# Editing a nanobody against an Aeromonas nucleotidyltransferase domain

The target is a nucleotidyltransferase domain-containing protein from Aeromonas, possibly just one domain of it. The site is a largely helical surface bordered by a short strand and several loops, with both hydrophobic and charged side chains.

Target sequence: MHDNTIKIISCRLFGSLARGDNDKYSDMDVLIVIDIESSQHEKIKKLARKMGVSHDADISIYTRRRIFDMFNTGHLFAWHIYLESVPYFKGHEDPWFNCLERPRAYLEAKADTDQFLNILEDSLHALISGSNHIFEAGIAHMALRNIGMIQSYVHSKTPNFSRYSIMHLPSTIAPPISNESYELLLNCRRASKRGSSTLLPNKDTILDILLPLRDWIKKMRVNNEIQN

Starting nanobody (VHH): QVQLQESGGGLVQAGGSLRLSCAASGRTFSVFEMGWFRQAPGKEREFVAAVSWSGGITYYADSVKGRFTISRDNAKNTVFLQMNSLKPEDTAVYYCAGNANFFGRGYDGEYDYWGKGTQVTVSS

Predicted starting complex, target first:
């Protein structure tokens, strides 16, 4: 097949900009839905930018088949875009997306929480063994954020996709981390992705934040096993 | 940081079976979805099958449904593709792939980690 015409069937804004809780450091999250699978993702991004999508956008590309599958399996990304996404282009209707029904129930919370606990524990091990502390703190932030989003669904059946969802969990399951310490981890995540010039914490500061999480991880595994 | 290595390819008669394996090494806990793709000469690489971290959710291309089964063994960090009732059109290089993207941030719909591939040849 020498002709590979790609059709964009949906373009949506999601994340903090769609929610209205963005700050000056927030990424612009854009979903592009295409009609057929293609490995030519840079061409698809260029096409989206020609249509008027910001050059600053973090573009997520999915086929309609993949989106439909995620809705039918209750994937949290389906919940994310169902609950908060809006059409990127003002005045344009999105009839394909508007016909999607509510995602199925998210049933993988136990397994996914356990996986993010594994990631957090692995990051702690890597840090102690001499790995780059900025990178490992960033991984720890990503794991904590995802646990927060998953557990918000478990406790309320309406997931909270804010990066602060973990800080708002019930006190019985919330991690022993201050808002200030959580922000330091977030800054490390940003630096790992972009090479920020922001003043970054030293290794001992990161160890002081993350080592108390060892006991919290054990508690969370127990709580996770008894949750239903 | 994740390395993927396929095995189990080879030559097989039409109607026969093969079992492909993909061993993951490195920071394998960061890989949530694992999948198989294939590429025949002169064609684009195409999706074959995928499985969630838990093993509880599977996806298949229409061309392989009912003939292929994907599974994973997280204790061994291994993903399998059982290929039954093989046809000459299944001839391709099969690639194992892993996706670390849980929530669709950044570039999504493309797998982050890829193996080097294993040749499957189905003769008439």
């Amino acid at each position: 097949m020498h002709d590979n015409t790609i059709k964009i069937i949906s373009c949506r804004l999601f994340g903090s900009l769609a929610r209205g809780d963005n700050d000056k450091y927030s990424d612009m999250d854009v979903l592009i839905v295409i009609d057929i699978e293609s490995s030519q993702h840079e061409k698809i991004k260029k096409l989206a930018r020609k249509m008027g999508v910001s050059h600053d956008a973090d573009i997520s590309i999915y086929t309609r088949r993949r989106i439909f599958d995620m809705f039918n399996t209750g994937h949290l990304f389906a919940w994310h875009i169902y609950l908060e996404s809006v059409p990127y282009f003002k005045g344009h209707e999105d009839p394909w997306f508007n016909c999607l029904e509510r995602p199925r129930a998210y049933l993988e919370a136990k397994a996914d929480t356990d996986q993010f606990l594994n990631i957090l524990e692995d990051s702690l091990h890597a840090l102690i063994s001499g790995s780059n502390h900025i990178f490992e703190a960033g991984i720890a932030h990503m794991a904590l954020r995802n646990i927060g989003m998953i557990q918000s669904y478990v406790h309320s059946k309406t997931p909270n996709f804010s990066r602060y969802s973990i800080m708002h969990l019930p006190s019985t399951i919330a991690p022993p981390i201050s808002n200030e310490s959580y922000e330091l981890l977030l800054n490390c995540r940003r630096a790992s992705k972009r090479g920020s010039s922001t003043l970054l914490p030293n290794k001992d500061t990161i160890l002081d934040i993350l080592l108390p999480l060892r006991d919290w991880i054990k508690k969370m595994r127990v709580n996770n096993e008894i949750q239903n | 940081q994740v390395q993927l290595q396929e095995s189990g390819g080879g030559l097989v008669q039409a109607g026969g079976s093969l079992r492909l394996s993909c061993a993951a090494s490195g920071r394998t806990f960061s890989v949530f979805e694992m999948g198989w793709f294939r590429q025949a000469p002169g064609k684009e690489r195409e999706f074959v099958a995928a499985v969630s971290w838990s093993g509880g959710i599977t996806y298949y291309a229409d061309s392989v449904k009912g003939r292929f089964t994907i599974s994973r063994d997280n204790a061994k960090n291994t993903v399998f593709l059982q290929m039954n009732s093989l046809k000459p059109e299944d001839t391709a290089v099969y690639y194992c792939a892993g996706n670390a993207n849980f929530f669709g941030r950044g570039y999504d719909g493309e797998y982050d980690y890829w193996g080097k591939g294993t040749q499957v040849t189905v003769s008439s």

Numbering runs sequentially along each chain, not by an antibody scheme. All structures here are models of the complex, and every binding outcome is a prediction drawn from them. Each variant is built on and compared with the incumbent, the best design so far.

## CDR3 and its neighbors

The first variant combines Glu33→Ala, Phe103→Tyr and Tyr107→Arg, and it underperforms severely in silico. In the incumbent, Glu33 forms a salt bridge with target Arg66, Phe103 rests against target Leu76, Asn146 and Met149, and Tyr107 lies along target His41 and Lys45. The variant yields no reliable complex. Losing the bridge or burying a hydroxyl could each be costly.

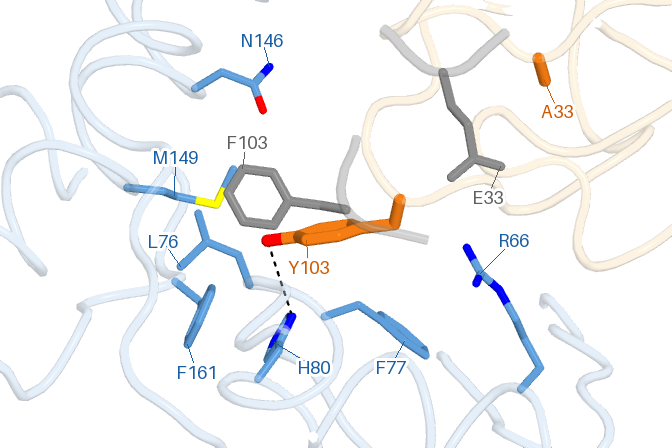
Phe103→Tyr and Glu33→Ala near target Arg66, Leu76 and Met149, with old side chains gray, new ones orange and target residues blue. In every panel, a dashed line is a polar contact in that particular model; the text counts only contacts that most of the models share.

Ser30→Leu, Asn99→Lys and Arg105→Gly together are computed to be favorable, and all three are carried forward. Leu30 reaches target Ile119 and Ile139, a hydrophobic pairing that serine cannot offer. Gly105 gives up salt bridges to target Asp27 and Asp29 but also ends a possible repulsion from target Arg145. Lys99 sits near the similarly charged target Arg66, so the set may include a liability.

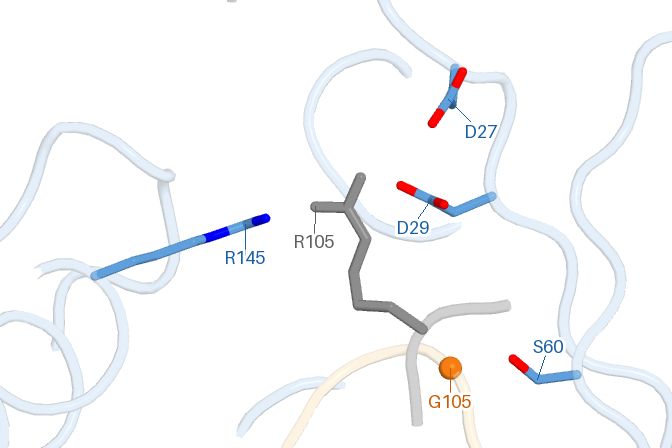
Arg105→Gly, with target Asp27, Asp29, Ser60 and Arg145.

Phe102→Leu is computed to be neutral and is not kept. Leucine holds on to target Asp112, Phe116 and Ile150 while losing Leu76 and Asn146, which suggests that this pocket does not require an aromatic ring.

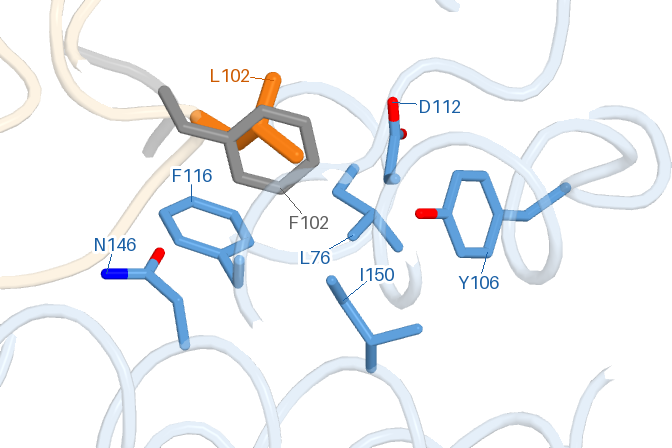
Phe102→Leu among target Leu76, Asp112, Phe116 and Ile150.

Tyr107→Phe also performs on a par with the incumbent, which stays. Tyrosine leans on target His41, whereas phenylalanine only grazes target Tyr62. Neither the hydroxyl nor that contact appears essential.

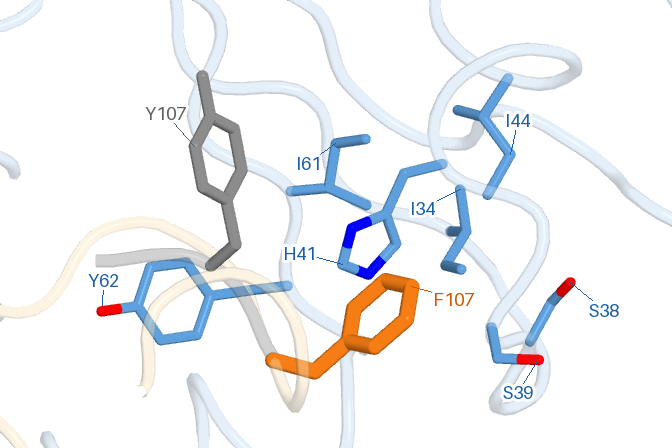
Tyr107→Phe near target His41 and Tyr62.

Arg27→Tyr, Phe103→Lys and Asp108→Gly are computed to be strongly unfavorable as a set, and no dependable pose emerges. The incumbent's Arg27 pairs with target Asp122 and Glu136, while its Asp108 hydrogen-bonds to target Ile61, backbone to backbone. Its Phe103 is surrounded by target Leu76, Phe77, Met149 and Phe161. A charge among these oily groups is a plausible problem, though not an isolated one.

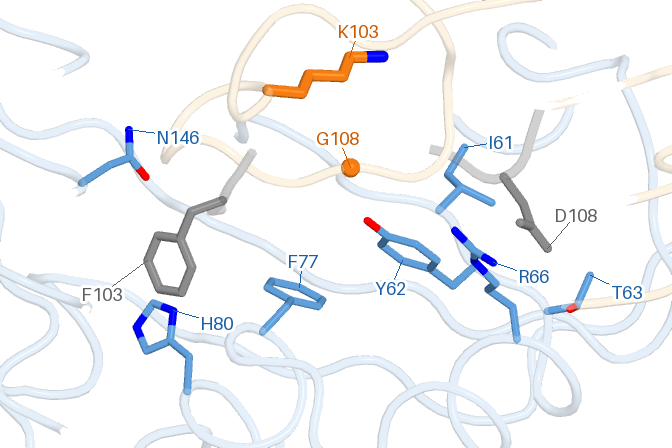
Phe103→Lys and Asp108→Gly laid onto the earlier design's pose, with target Ile61, Phe77 and His80.

## CDR2 and the adjoining contacts

With Ser54→Val and Phe102→Leu, the design underperforms by a wide margin in silico and cannot be placed with confidence. Since Leu102 alone is neutral, suspicion falls on Val54, which lacks the hydroxyl that lets serine hydrogen-bond to target Glu108.

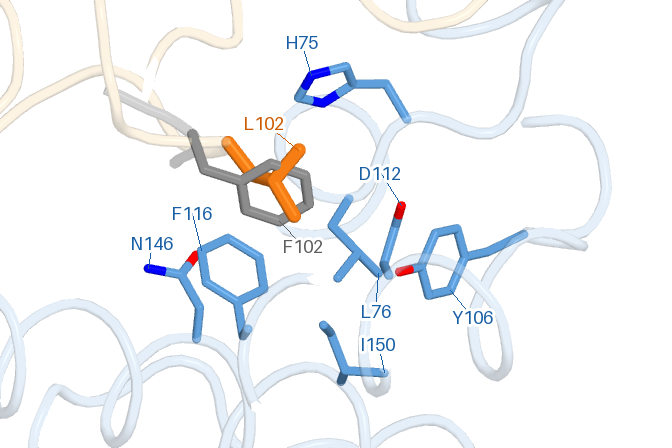
Phe102→Leu, with target Leu76, Asp112, Phe116 and Ile150.

The combination of Ile57→Asn, Gly104→Met and Asp108→Thr is computed to be unfavorable. Asn57 only brushes target Thr73 and Glu108, where isoleucine fits snugly. Met104 reaches target Met149, and the backbone bond at binder position 108 moves from target Ile61 to Ser60. Meanwhile, binder Phe102 loses target Ile150, and Phe103 loses target Phe77 and Phe161. The new methionine contact may not repay this looser packing.

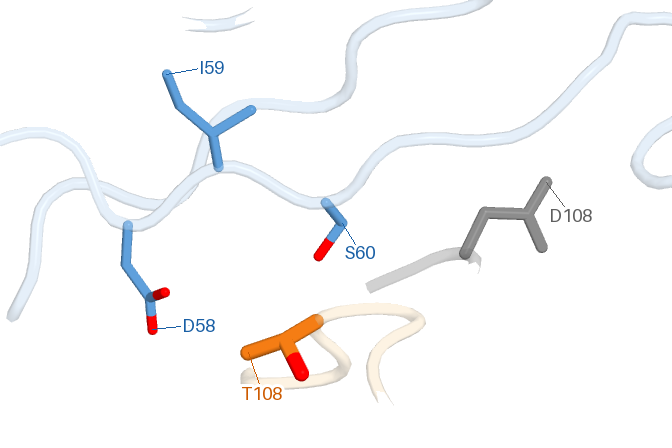
Asp108→Thr by target Asp58, Ile59 and Ser60, with the old binder laid onto the new pose.

Ser54→Lys with Tyr59→Trp underperforms heavily in silico. Lys54 gains salt bridges to target Glu108 and Asp112. Trp59 keeps contact with target Arg66 but loses tyrosine's packing against Asp69 and its hydrogen bond to Thr73. Either larger side chain may unsettle CDR2, and new charge pairs evidently do not guarantee a gain.

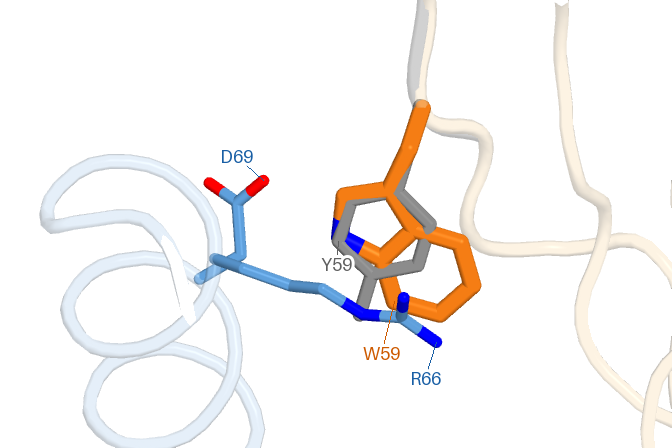
Tyr59→Trp beside target Arg66 and Asp69, with the old binder laid onto the new pose.

## The hydrophobic pocket and CDR1

Phe103→Leu outperforms the incumbent in silico and is carried forward. Both side chains touch target Leu76, Phe77, Met149 and Phe161, so the contacts do not explain the gain. A smaller aliphatic group may simply fit more comfortably.

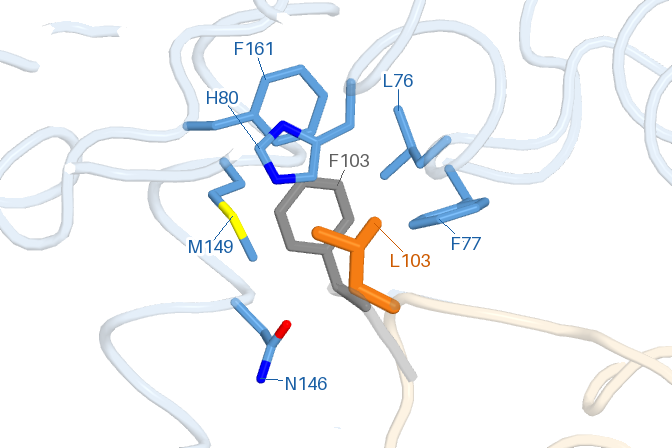
Phe103→Leu among target Leu76, Phe77, Met149 and Phe161.

The pair Phe29→Asn and Leu103→Met is computed to be favorable and gives a new incumbent. Asn29 exchanges packing on target Ile119 for a hydrogen bond to target Asp122 and a backbone bond to target Gln115. Nearby, binder Val31 and Phe32 also engage Gln115. Flexible Met103 stays in the hydrophobic pocket, trading target Met149 for His80. This variant alone cannot divide the credit.

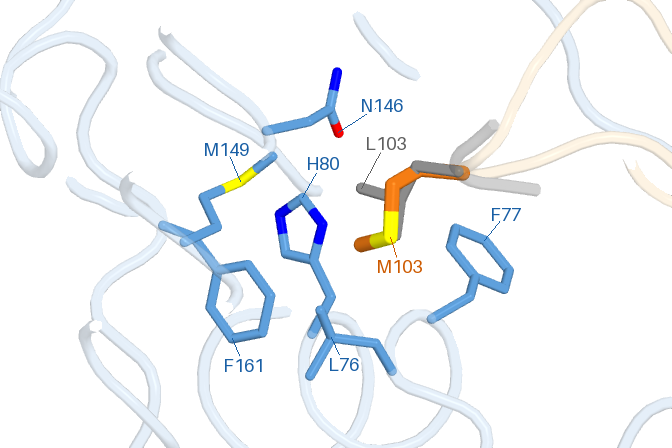
Leu103→Met, with target Leu76, Phe77, His80, Met149 and Phe161.

Arg27→Gly together with Gly109→Arg is computed to be highly unfavorable, leaving no trustworthy pose. The first edit removes a salt bridge to target Glu136. The second puts a long, charged side chain where glycine scarcely meets target His41. Either could be responsible.

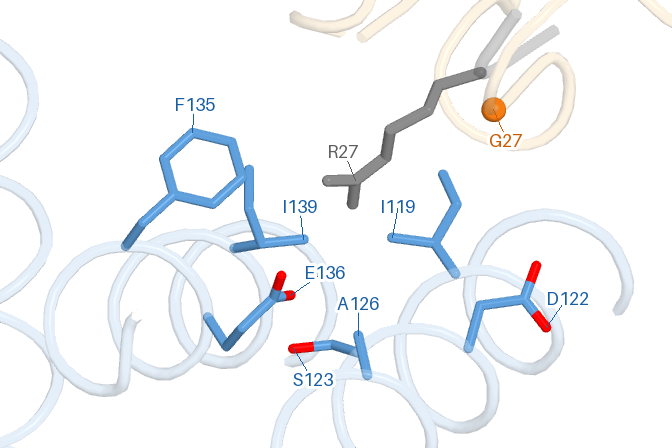
Arg27→Gly near target Asp122, Phe135 and Glu136.

The reversal Asn29→Phe underperforms in silico. The ring returns to target Ile119, and asparagine's bonds to target Gln115 and Asp122 disappear. Binder Leu30 loses Ile119, while Val31 and Phe32 lose their hold on Gln115. This single edit shows that Asn29 contributes in its own right, probably by helping CDR1 settle against the helix.

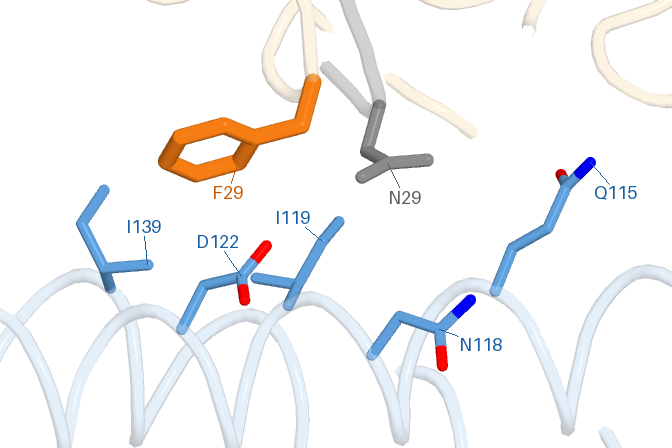
Asn29→Phe, with target Gln115, Ile119 and Asp122.

Making Asn29→Ser and Phe102→Tyr together is computed to be unfavorable. Ser29 preserves asparagine's hydrogen bonds, and Tyr102 adds bonds to target Tyr106 and Asp112 while losing target Leu76. Binder Val31 also loses its bond to target Gln115, and Tyr59 slips off target Arg66. The cause is unclear, but the extra hydrogen bonds may not cover the cost of burying a hydroxyl.

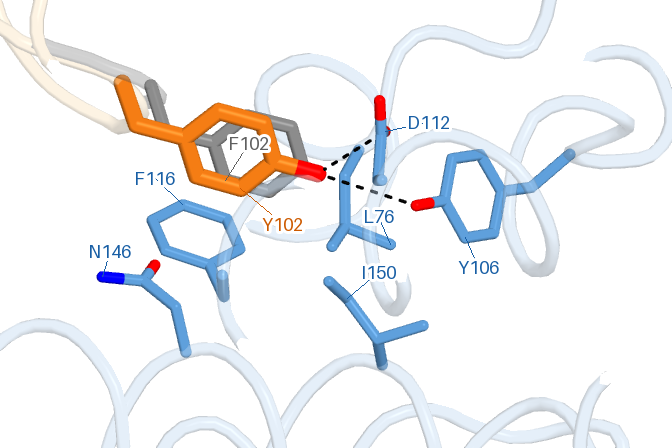
Phe102→Tyr among target Leu76, Tyr106, Asp112 and Phe116.

## Around the target's strand and the interface rim

Gly104→Lys with Gly106→Tyr comes out even in silico, so the incumbent stays. Both glycines only skim the target's strand. Lys104 now forms a salt bridge with target Asp58, and binder Tyr106 rests on target Met70 and makes a backbone bond to Arg66. However, binder residues 29, 31 and 32 lose contacts with target Gln115, so gains and losses may cancel.

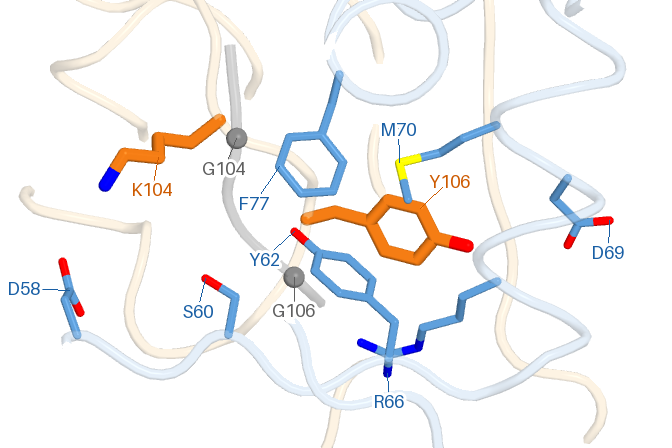
Gly106→Tyr and Gly104→Lys, with target Asp58, Arg66 and Met70.

The variant bearing Ser52→Thr and Gly106→Val underperforms in silico. Serine's faint contact with target Glu108 and glycine's with target Ile61 and Tyr62 give way to no lasting contact, and binder Glu44 loses its bond to target Ser38. Size alone is an unlikely cause at position 106, given the tolerated tyrosine. Branching close to the backbone may strain either loop.

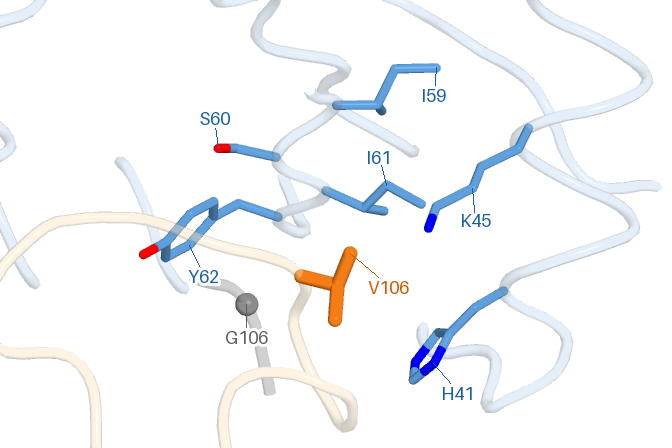
Gly106→Val near target Ser60, Ile61 and Tyr62.

Arg27→Tyr, Ser54→Thr and Tyr59→Thr are jointly computed to be very unfavorable, with no credible pose. The salt bridge to target Glu136 is forfeited, as is the ring that spans target Arg66, Asp69 and Thr73. Thr54 retains a hydroxyl, but its methyl group could hinder bonding to target Glu108. These effects cannot be separated.

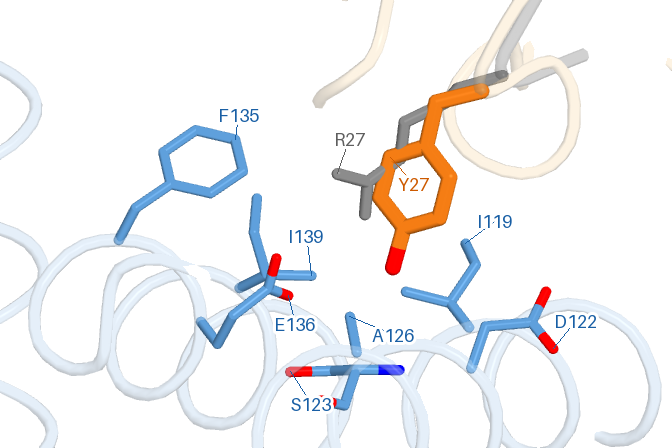
Arg27→Tyr, with target Asp122, Phe135 and Glu136.

Tyr107→Arg alone is computed to be neutral and is not adopted. Tyrosine lies against target Arg66 in this incumbent, whereas arginine makes only glancing contact with target Ile61. This tolerance hints that the other two edits drive the first variant's failure, although the background differs.

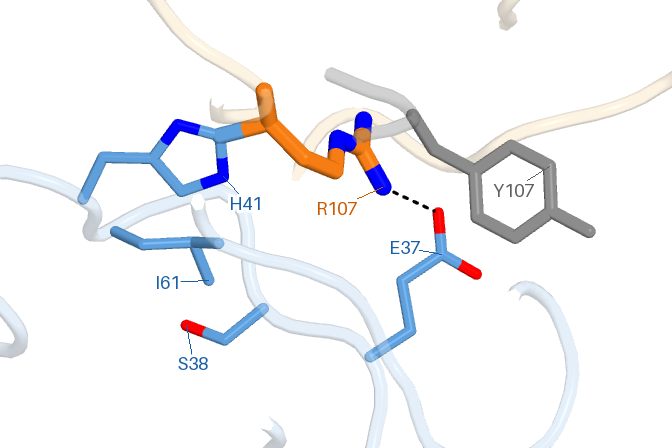
Tyr107→Arg near target His41 and Ile61, with the old binder laid onto the new pose.

## What this target wants from a binder

The best design overall carries Phe29→Asn, Ser30→Leu, Asn99→Lys, Phe103→Met and Arg105→Gly. It far outperforms the starting nanobody in silico, and its interface is modeled with confidence.

Final sequence: QVQLQESGGGLVQAGGSLRLSCAASGRTNLVFEMGWFRQAPGKEREFVAAVSWSGGITYYADSVKGRFTISRDNAKNTVFLQMNSLKPEDTAVYYCAGKANFMGGGYDGEYDYWGKGTQVTVSS

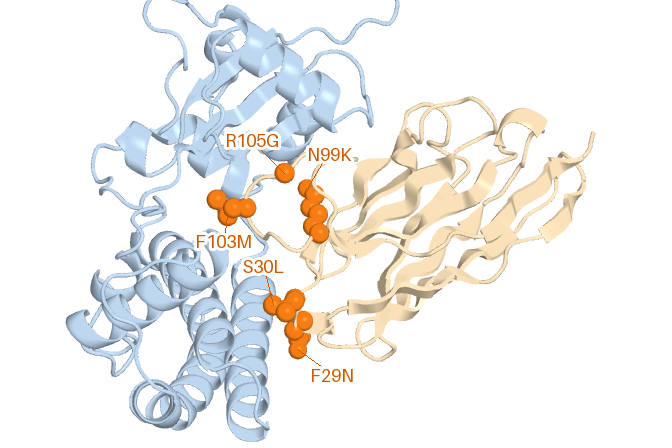
The final complex, with the target pale blue, the binder pale orange and side chains that differ from the start as orange spheres.

The predictions favor hydrophobic side chains at the CDR3 anchors. Binder position 103 suits leucine or methionine against target Leu76, Phe77 and Phe161, and position 102 accepts phenylalanine or leucine beside target Phe116 and Ile150. In CDR1, they favor asparagine at 29, facing target Gln115 and Asp122. Leu30, against target Ile119 and Ile139, and Gly105 belong to a favorable set, though neither is tested alone.

The predictions also favor keeping binder Arg27 and Glu33 opposite target Glu136 and Arg66, Ser54 by target Glu108, and Ile57 and Tyr59 on target Thr73. That evidence comes from combined edits, as does the case for avoiding polar or charged groups at 102 and 103, and valine at 106. Position 107 tolerates substitution without a predicted gain. Above all, the models discourage adding salt bridges or hydrogen bonds at the expense of existing packing.